# Reading a nanobody interface on a DUF1937 protein

The target is a DUF1937 domain-containing protein from Bacillota, and the sequence shown may be just one domain of it. The binder is a 117-residue nanobody, numbered sequentially along its chain rather than by an antibody scheme.

Target sequence: MNQQPLGFVAFWKATDRWFCADDQTKQMFMEKLRSVMDEARAKGVQTFGNFDCSWSCEWRYFTFWLCPNIELLEETMRKLTEIGDINLFNVQHHYVGRRTAEEFVQ

Starting nanobody: QVQLVESGGGLVQAGDSLRLSCAASGRSLSSLLMGWFRQAPGKERERVASIYWSSGRTDYADSVKGRFTISRDNAKRTLYLQMNTLKPEDTAVYYCAAEDRPYYSYWGQGTQVTVSS

A model of the two together, with the target as the first chain:
Amino acid sequence: MNQQPLGFVAFWKATDRWFCADDQTKQMFMEKLRSVMDEARAKGVQTFGNFDCSWSCEWRYFTFWLCPNIELLEETMRKLTEIGDINLFNVQHHYVGRRTAEEFVQ
Amino acid sequence: QVQLVESGGGLVQAGDSLRLSCAASGRSLSSLLMGWFRQAPGKERERVASIYWSSGRTDYADSVKGRFTISRDNAKRTLYLQMNTLKPEDTAVYYCAAEDRPYYSYWGQGTQVTVSS
Repeated sequence: MNQQPLGFVAFWKATDRWFCADDQTKQMFMEKLRSVMDEARAKGVQTFGNFDCSWSCEWRYFTFWLCPNIELLEETMRKLTEIGDINLFNVQHHYVGRRTAEEFVQ
Repeated sequence: QVQLVESGGGLVQAGDSLRLSCAASGRSLSSLLMGWFRQAPGKERERVASIYWSSGRTDYADSVKGRFTISRDNAKRTLYLQMNTLKPEDTAVYYCAAEDRPYYSYWGQGTQVTVSS
């Protein structure tokens, strides 16, 4: 019996502080972010890039993950918070859900 | 790969209007968030107004709401800031800016706006 993965959707936009940060600061932050996400992917998080949703809602982007269990999701989120500047550079709202056992929309 | 060139700054009196322009070249603008920032002496740079190029959705700093209007002309590849009812506290260097993905920002060199009493 397969366990159903968790879906994680984050809607987000960069802050004015990010917009005004210099290129070196942005690059250093992005390297830390990439390192956290590379580890998460190696442990089984599936990522699908970022989607520009600014034409359809108040956010700039959304990000979608499939994650095999809640422990890995929580670990990954904790590591992102430990980067230290993520809340200064990013405003977000996210949702977590269990994938349904069968498709009910055709 | 976006180059931004501002124009339209100057010295004006309190209560006057001024229109800033920002010509953009180099790539498609359709995916960009563009805007105007300003920096007064001794202060940090702050956002004045922004516009999503494709949708036209705007956002304004509280200090300029009702007085300033951001707009764009897609055919001319030009961003505008109409500044009405100018106050001495609007005195600053005004910068045109664009965000290409959340990780890359482009800036013009700035244009001075000085509002005297």

The site on the target spans helix residues such as D16, W18, F19, C20, K26 and M30, strand residues such as W12, R60 and Y61, and a loop that includes S54 to W59. Nothing here is measured: the structures are predicted, and every effect on binding is a computational judgment of the modelled interface.

Each mutant is built on, and compared with, the best design so far, called the reference. At first, that is the starting nanobody.

## 1. A98G and Y103H

What happens when CDR3 takes both A98G and Y103H? Predicted binding is unchanged. A98 only grazes the target's F19, so glycine has little contact to lose. Y103 rests against the target's W18 and M30, whereas histidine merely brushes K26. The contacts do not explain why that loss is tolerated. Neither mutation is kept.

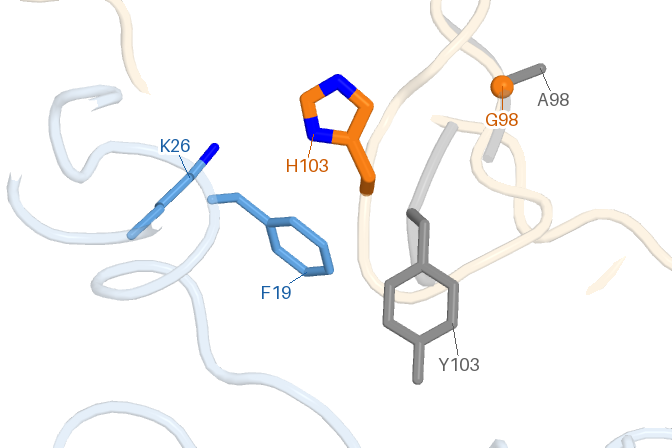
Y103H and A98G near target F19 and K26, with the old binder laid onto the new pose, old side chains in gray, new ones in orange and target residues in blue. Only one of the repeated predictions is pictured each time, with dashes for its possible hydrogen bonds; the discussion ignores those that don't recur across predictions.

## 2. R57N

How does R57N, in CDR2, fare? It is predicted to impair binding. The arginine lies along the target's E58 and hydrogen-bonds to the backbone of S54, C57 and E58. The mutant cannot be placed with confidence, so its contacts are unknown. Asparagine can also donate hydrogen bonds, but plausibly lacks the reach or the charge. R57 stays.

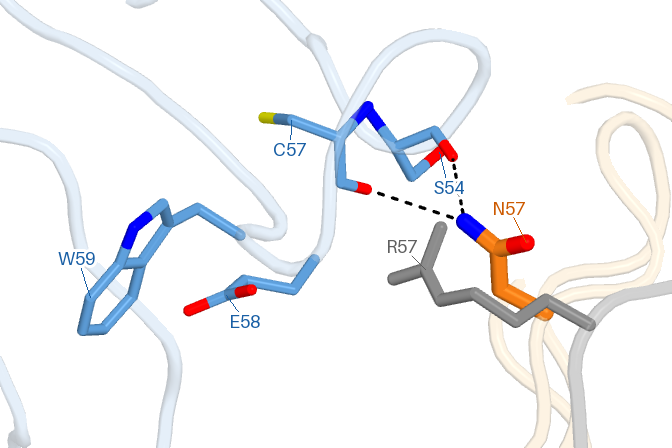
R57N beside target S54, C57, E58 and W59.

## 3. E99T

What about E99T, in CDR3? Predicted binding is sharply reduced. E99 leans on the target's F19 and forms a salt bridge with R60. Threonine is shorter and uncharged, and the mutant has no reliable pose. Glutamate probably suits this spot because it offers both a carbon stem for the ring and a charge for the arginine. E99 stays.

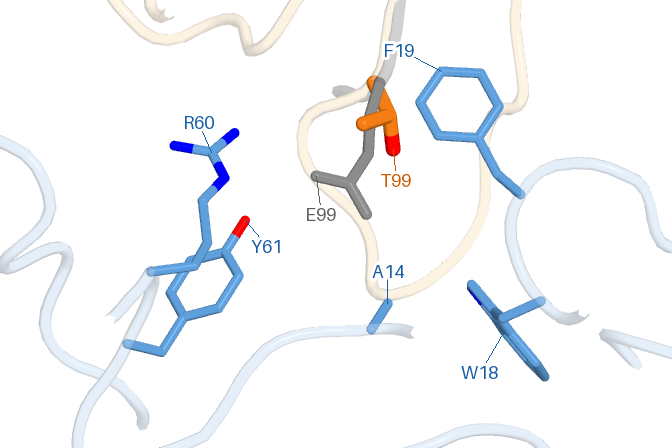
E99T laid onto the earlier design's pose, near target W18, F19, R60 and Y61.

## 4. P102V

Does P102V, further along CDR3, make a difference? It is predicted to be harmless, with no gain either. Proline touches the target's W12 and Y61, while valine touches W12 and W18. Both keep a backbone hydrogen bond to W18. One nonpolar side chain seems able to replace another among these rings, and the reference stands.

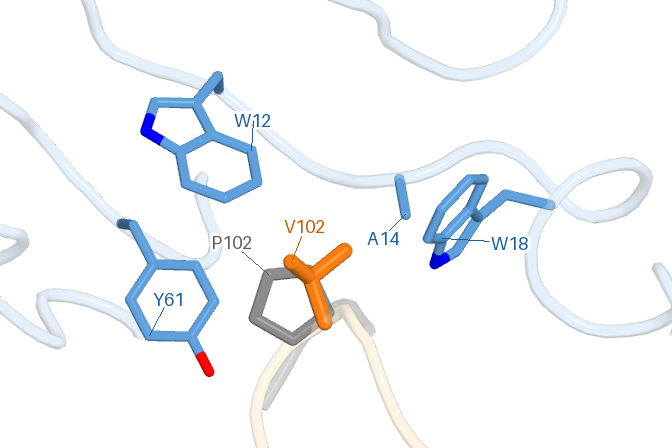
P102V among target W12, A14, W18 and Y61.

## 5. Y103I and S105A

What if CDR3 carries Y103I with S105A? Predicted binding is again unchanged. Isoleucine keeps the tyrosine's contact with the target's M30 but gives up W18. Alanine still touches the target's F19, without the serine's hydrogen bonds to K26 and the F19 backbone. The remaining nonpolar contacts may suffice, though the pair hides each mutation's own effect. Neither is kept.

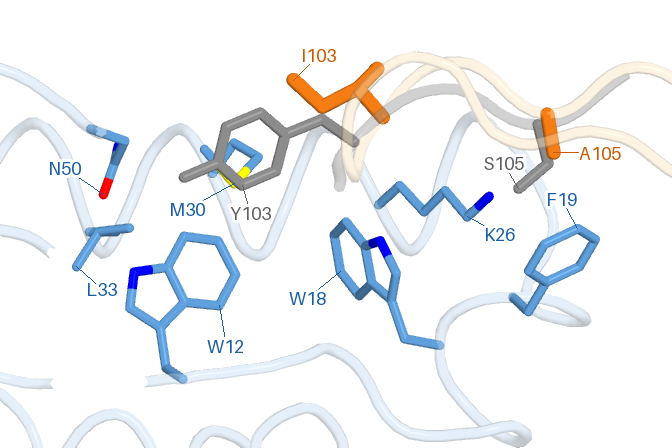
Y103I and S105A near target W18, F19, K26 and M30.

## 6. R57L

Back in CDR2, what does R57L do? This mutant is predicted to bind worse, and its pose is uncertain. A leucine side chain cannot supply the arginine's hydrogen bonds to the target's loop. With asparagine also falling short, the likely preference is for a long, positively charged donor. R57 remains.

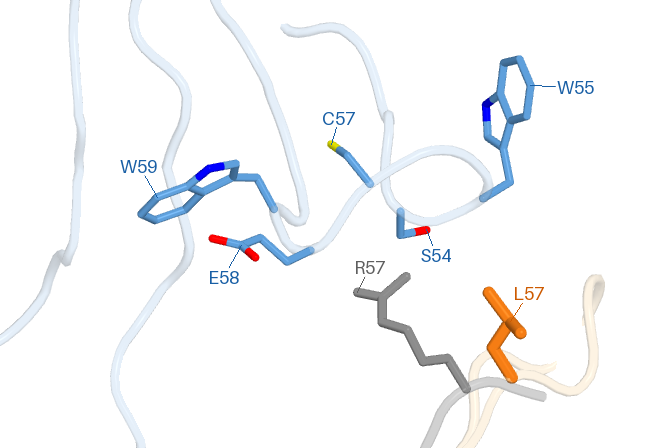
R57L beside the target loop at S54, W55, C57 and E58.

## 7. P102M

How is P102M received in CDR3? Predicted binding stays about level. Methionine trades the proline's contact with the target's Y61 for A14 and W18, keeping W12 and the backbone hydrogen bond to W18. As with valine, the position appears to accept another nonpolar shape without rewarding it. Proline stays.

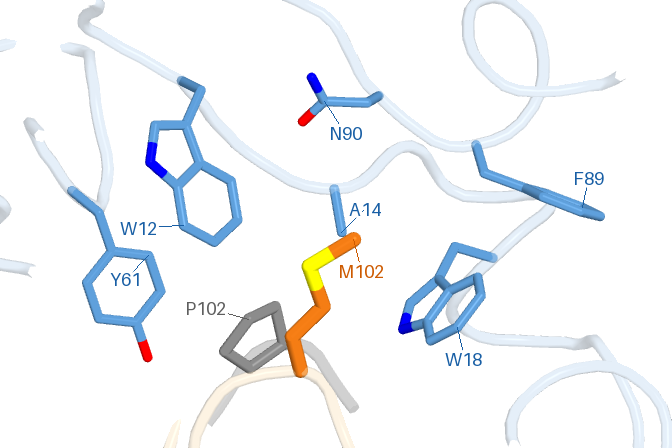
P102M among target W12, A14, W18 and Y61.

## 8. S55N and Y104K

What comes of S55N in CDR2 together with Y104K in CDR3? Predicted binding is improved. The binder's S55 only skims the target's S54 and W55, whereas the longer asparagine hydrogen-bonds to that S54's backbone. Y104 has a glancing contact with the target's K26, and lysine makes no lasting contact.

Elsewhere, the binder's L33 settles against the target's R60, and R57 loses its bond to the E58 backbone. The asparagine's new bond is a tempting explanation, but neither mutation is tested alone. Both are carried forward in the new reference.

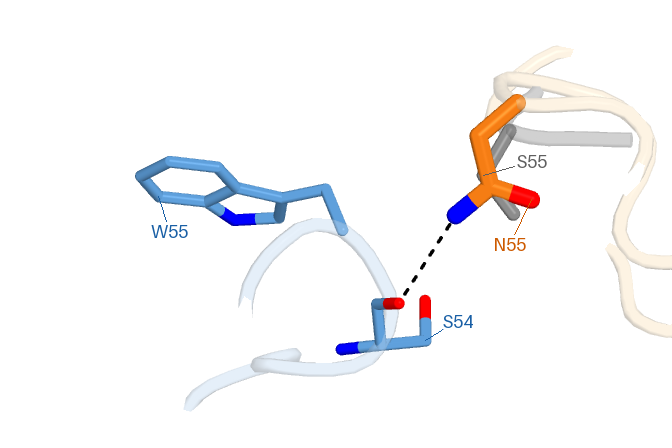
S55N beside target S54 and W55.

## 9. L33Y and N55L

Where do L33Y in CDR1 and N55L in CDR2 lead? Predicted binding is unchanged. Tyrosine keeps the leucine's contact with the target's R60 and also reaches F19. Leucine at 55 exchanges the hydrogen bond to the target's S54 for contact with W55, and the binder's R101 gains a backbone hydrogen bond to Y61. Gains and losses may cancel, or the asparagine's bond may matter little. The reference stands.

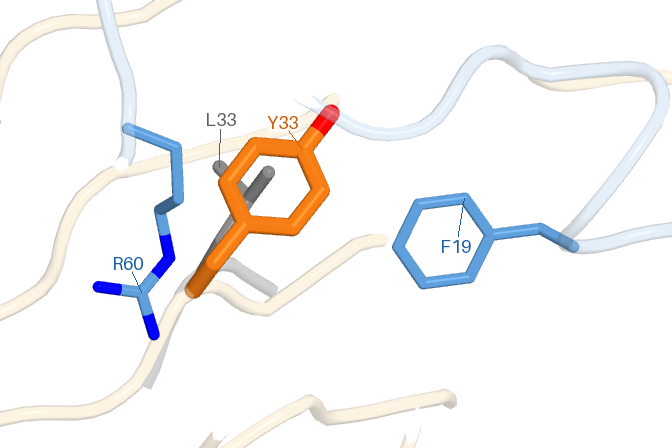
L33Y near target F19 and R60.

## 10. Y103H and S105T

What follows from pairing Y103H with S105T in CDR3? The pair is predicted to be harmful. In the present reference, Y103 is modelled in a much broader pocket, lined by the target's W12, A14, W18, F29, M30 and L33, and it hydrogen-bonds to N90. Histidine retains only M30. Threonine keeps the serine's hydrogen bond to the target's K26 but loses touch with F19.

Histidine may cost more than it did in the first mutant because there is now more contact to lose, but S105T could share the blame. Neither is kept.

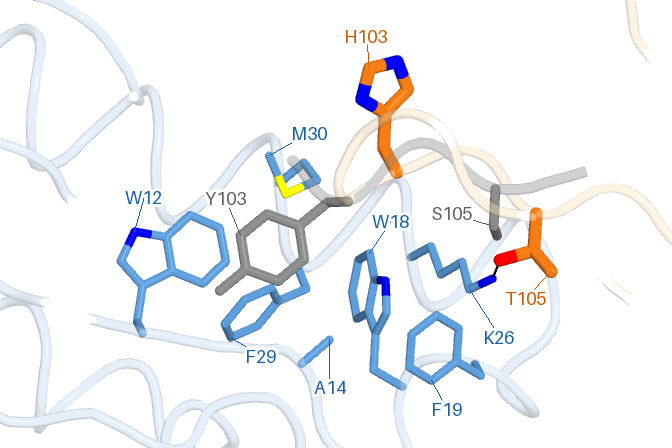
Y103H and S105T near target W12, W18, F19, K26, F29 and M30.

## 11. Y52D

What is the effect of Y52D, in CDR2? The mutant is predicted to bind about as well as the reference. Tyrosine lies against the target's S54 and R60, while aspartate forms a salt bridge with R60. The binder's own S54 also gains a hydrogen bond to the target's S54.

However, E99 loses its salt bridge to R60, and the binder's L33 loses contact with that arginine. R60 seems simply to have changed partners. Y52 stays.

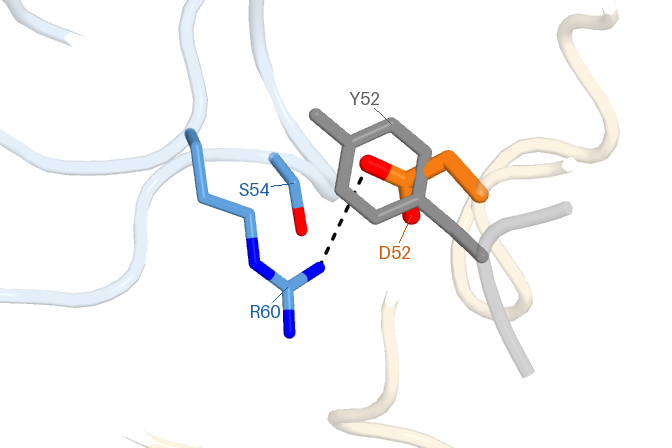
Y52D beside target S54 and R60.

## 12. Y103S

And Y103S, alone in CDR3? It is predicted to reduce binding. Serine gives up the tyrosine's pocket contacts and its bond to the target's N90, only grazing W18 and M30. The binder's P102 loses N50 but regains its backbone bond to W18, while A97 and W107 pick up F19 and C20. These shifts apparently cannot make up for a vacated hydrophobic pocket. Y103 stays.

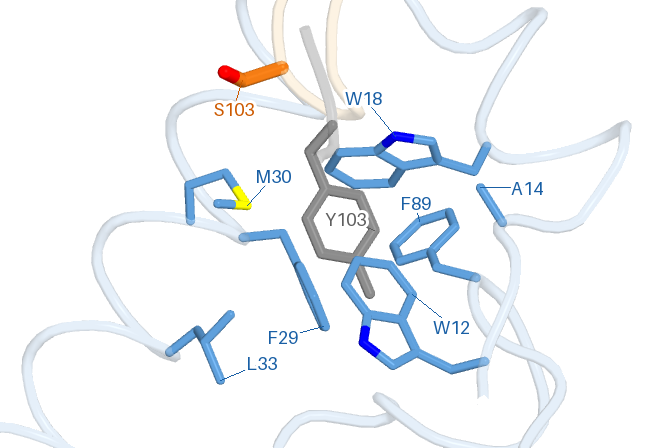
Y103S among target W12, A14, W18, F29, M30, L33 and F89.

## 13. S105E

What does S105E do in CDR3? Predicted binding is greatly improved. Serine touches the target's F19 and hydrogen-bonds to K26. Glutamate forms a salt bridge with K26, hydrogen-bonds to W18 and lies against both W18 and F19. The binder's Y103 also gains a hydrogen bond to the target's D85.

Glutamate seems to match both sides of this patch, with a carbon stem for the aromatic rings and a negative tip for the lysine. This mutant becomes the reference.

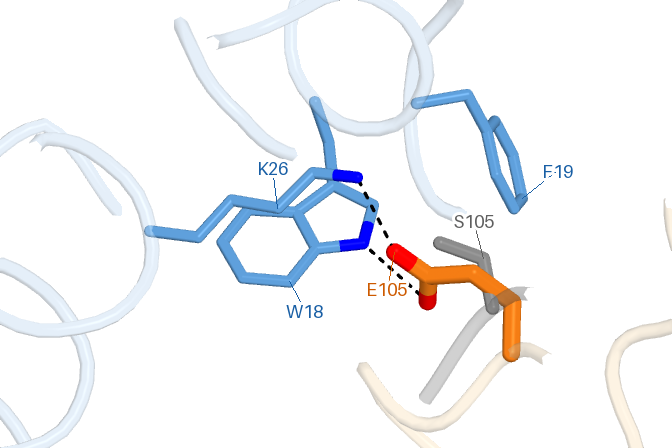
S105E beside target W18, F19 and K26.

## 14. E99Y

How does the reference respond to E99Y, in CDR3? The mutant is predicted to bind far worse. Tyrosine keeps the contact with the target's F19 and a backbone hydrogen bond to R60. It loses the glutamate's salt bridge to R60, along with its contact and hydrogen bond with Y61. The binder's D100 gains a backbone bond to R60, but E105 no longer rests on W18 and F19.

Both uncharged replacements at 99 fare badly, which suggests that R60 needs an acidic partner. Y52D may escape the penalty because it supplies one. E99 stays.

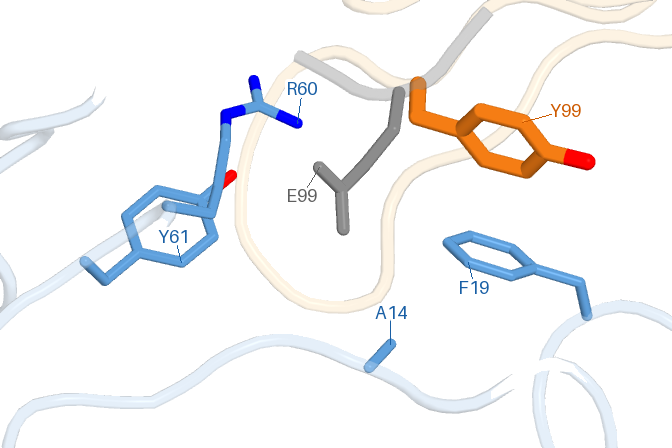
E99Y near target A14, F19, R60 and Y61.

## 15. E105K

What happens with E105K, in the same loop? It is predicted to impair binding severely. Lysine touches the target's F19 and hydrogen-bonds to its backbone, but the K26 salt bridge and the glutamate's interactions with W18 disappear. Y103 loses its bond to the target's D85 and gains a backbone bond to W18. Length alone seems insufficient, and a positive charge near K26 is probably repelled. E105 stays.

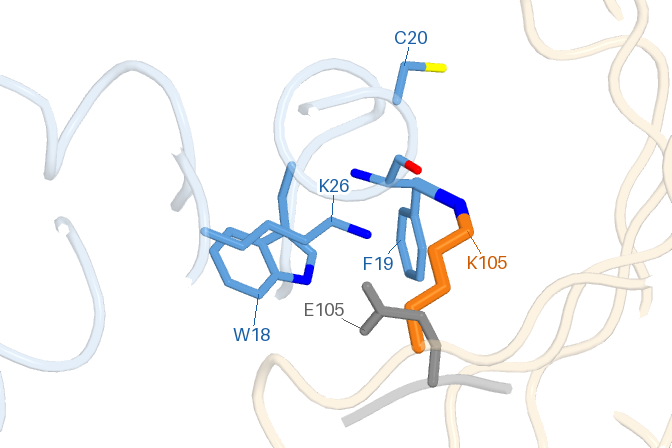
E105K near target W18, F19, C20 and K26.

## 16. L32S and Y52G

What about L32S in CDR1 with Y52G in CDR2? Predicted binding is reduced. Leucine and serine at 32 both make only marginal contact with the target's R60. Glycine removes the tyrosine's contacts with the target's S54 and R60 and, unlike aspartate, offers nothing in return. E105 also stops resting against W18. Y52G is the likelier cause, though the pair cannot prove it. Neither is kept.

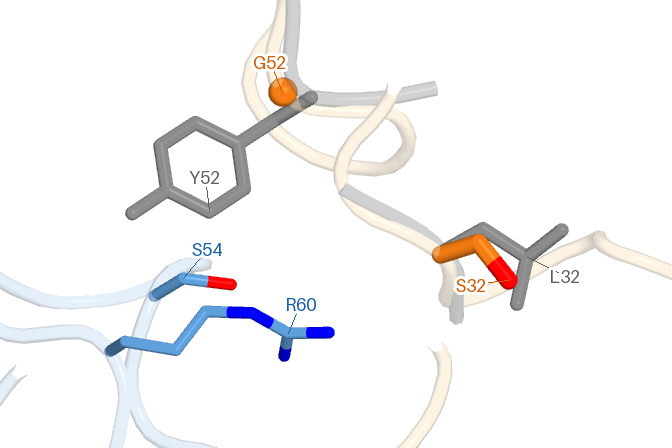
Y52G and L32S near target S54 and R60.

## What does this target want from a binder?

The best design carries S55N, Y104K and S105E, and it is predicted to bind far better than the starting nanobody, with a confidently modelled interface.

Final nanobody: QVQLVESGGGLVQAGDSLRLSCAASGRSLSSLLMGWFRQAPGKERERVASIYWSNGRTDYADSVKGRFTISRDNAKRTLYLQMNTLKPEDTAVYYCAAEDRPYKEYWGQGTQVTVSS

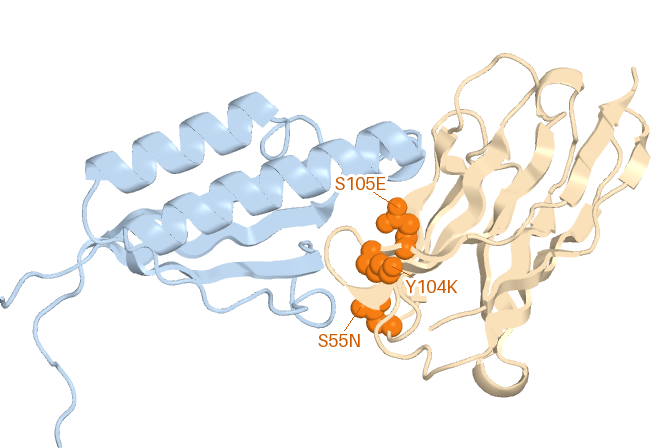
The whole final complex, with the target in pale blue, the binder in pale orange and side chains that differ from the start as orange spheres.

The predictions favor a CDR3 that answers the target's positive charges with glutamates: E99 for R60, and E105 for K26, each also lying against aromatic rings. Between them, they favor a large side chain at 103, where tyrosine fills the pocket around the target's W18 and M30 and hydrogen-bonds to D85 and N90. Position 102 accepts proline, valine or methionine.

In CDR2, the models prefer arginine at 57 for the target's loop backbone, and a residue at 52 that engages R60, either tyrosine or aspartate. N55 and K104 are favored only as a pair, and neither makes a steady contact in the final model. The framework's F37, R45 and R47 meet the target's helix at D16, F19 and C20, but their importance is untested.

The changes to avoid, by these predictions, are an uncharged residue at 99, a positive one at 105, a small one at 103, a shorter neutral one at 57 and, less certainly, glycine at 52.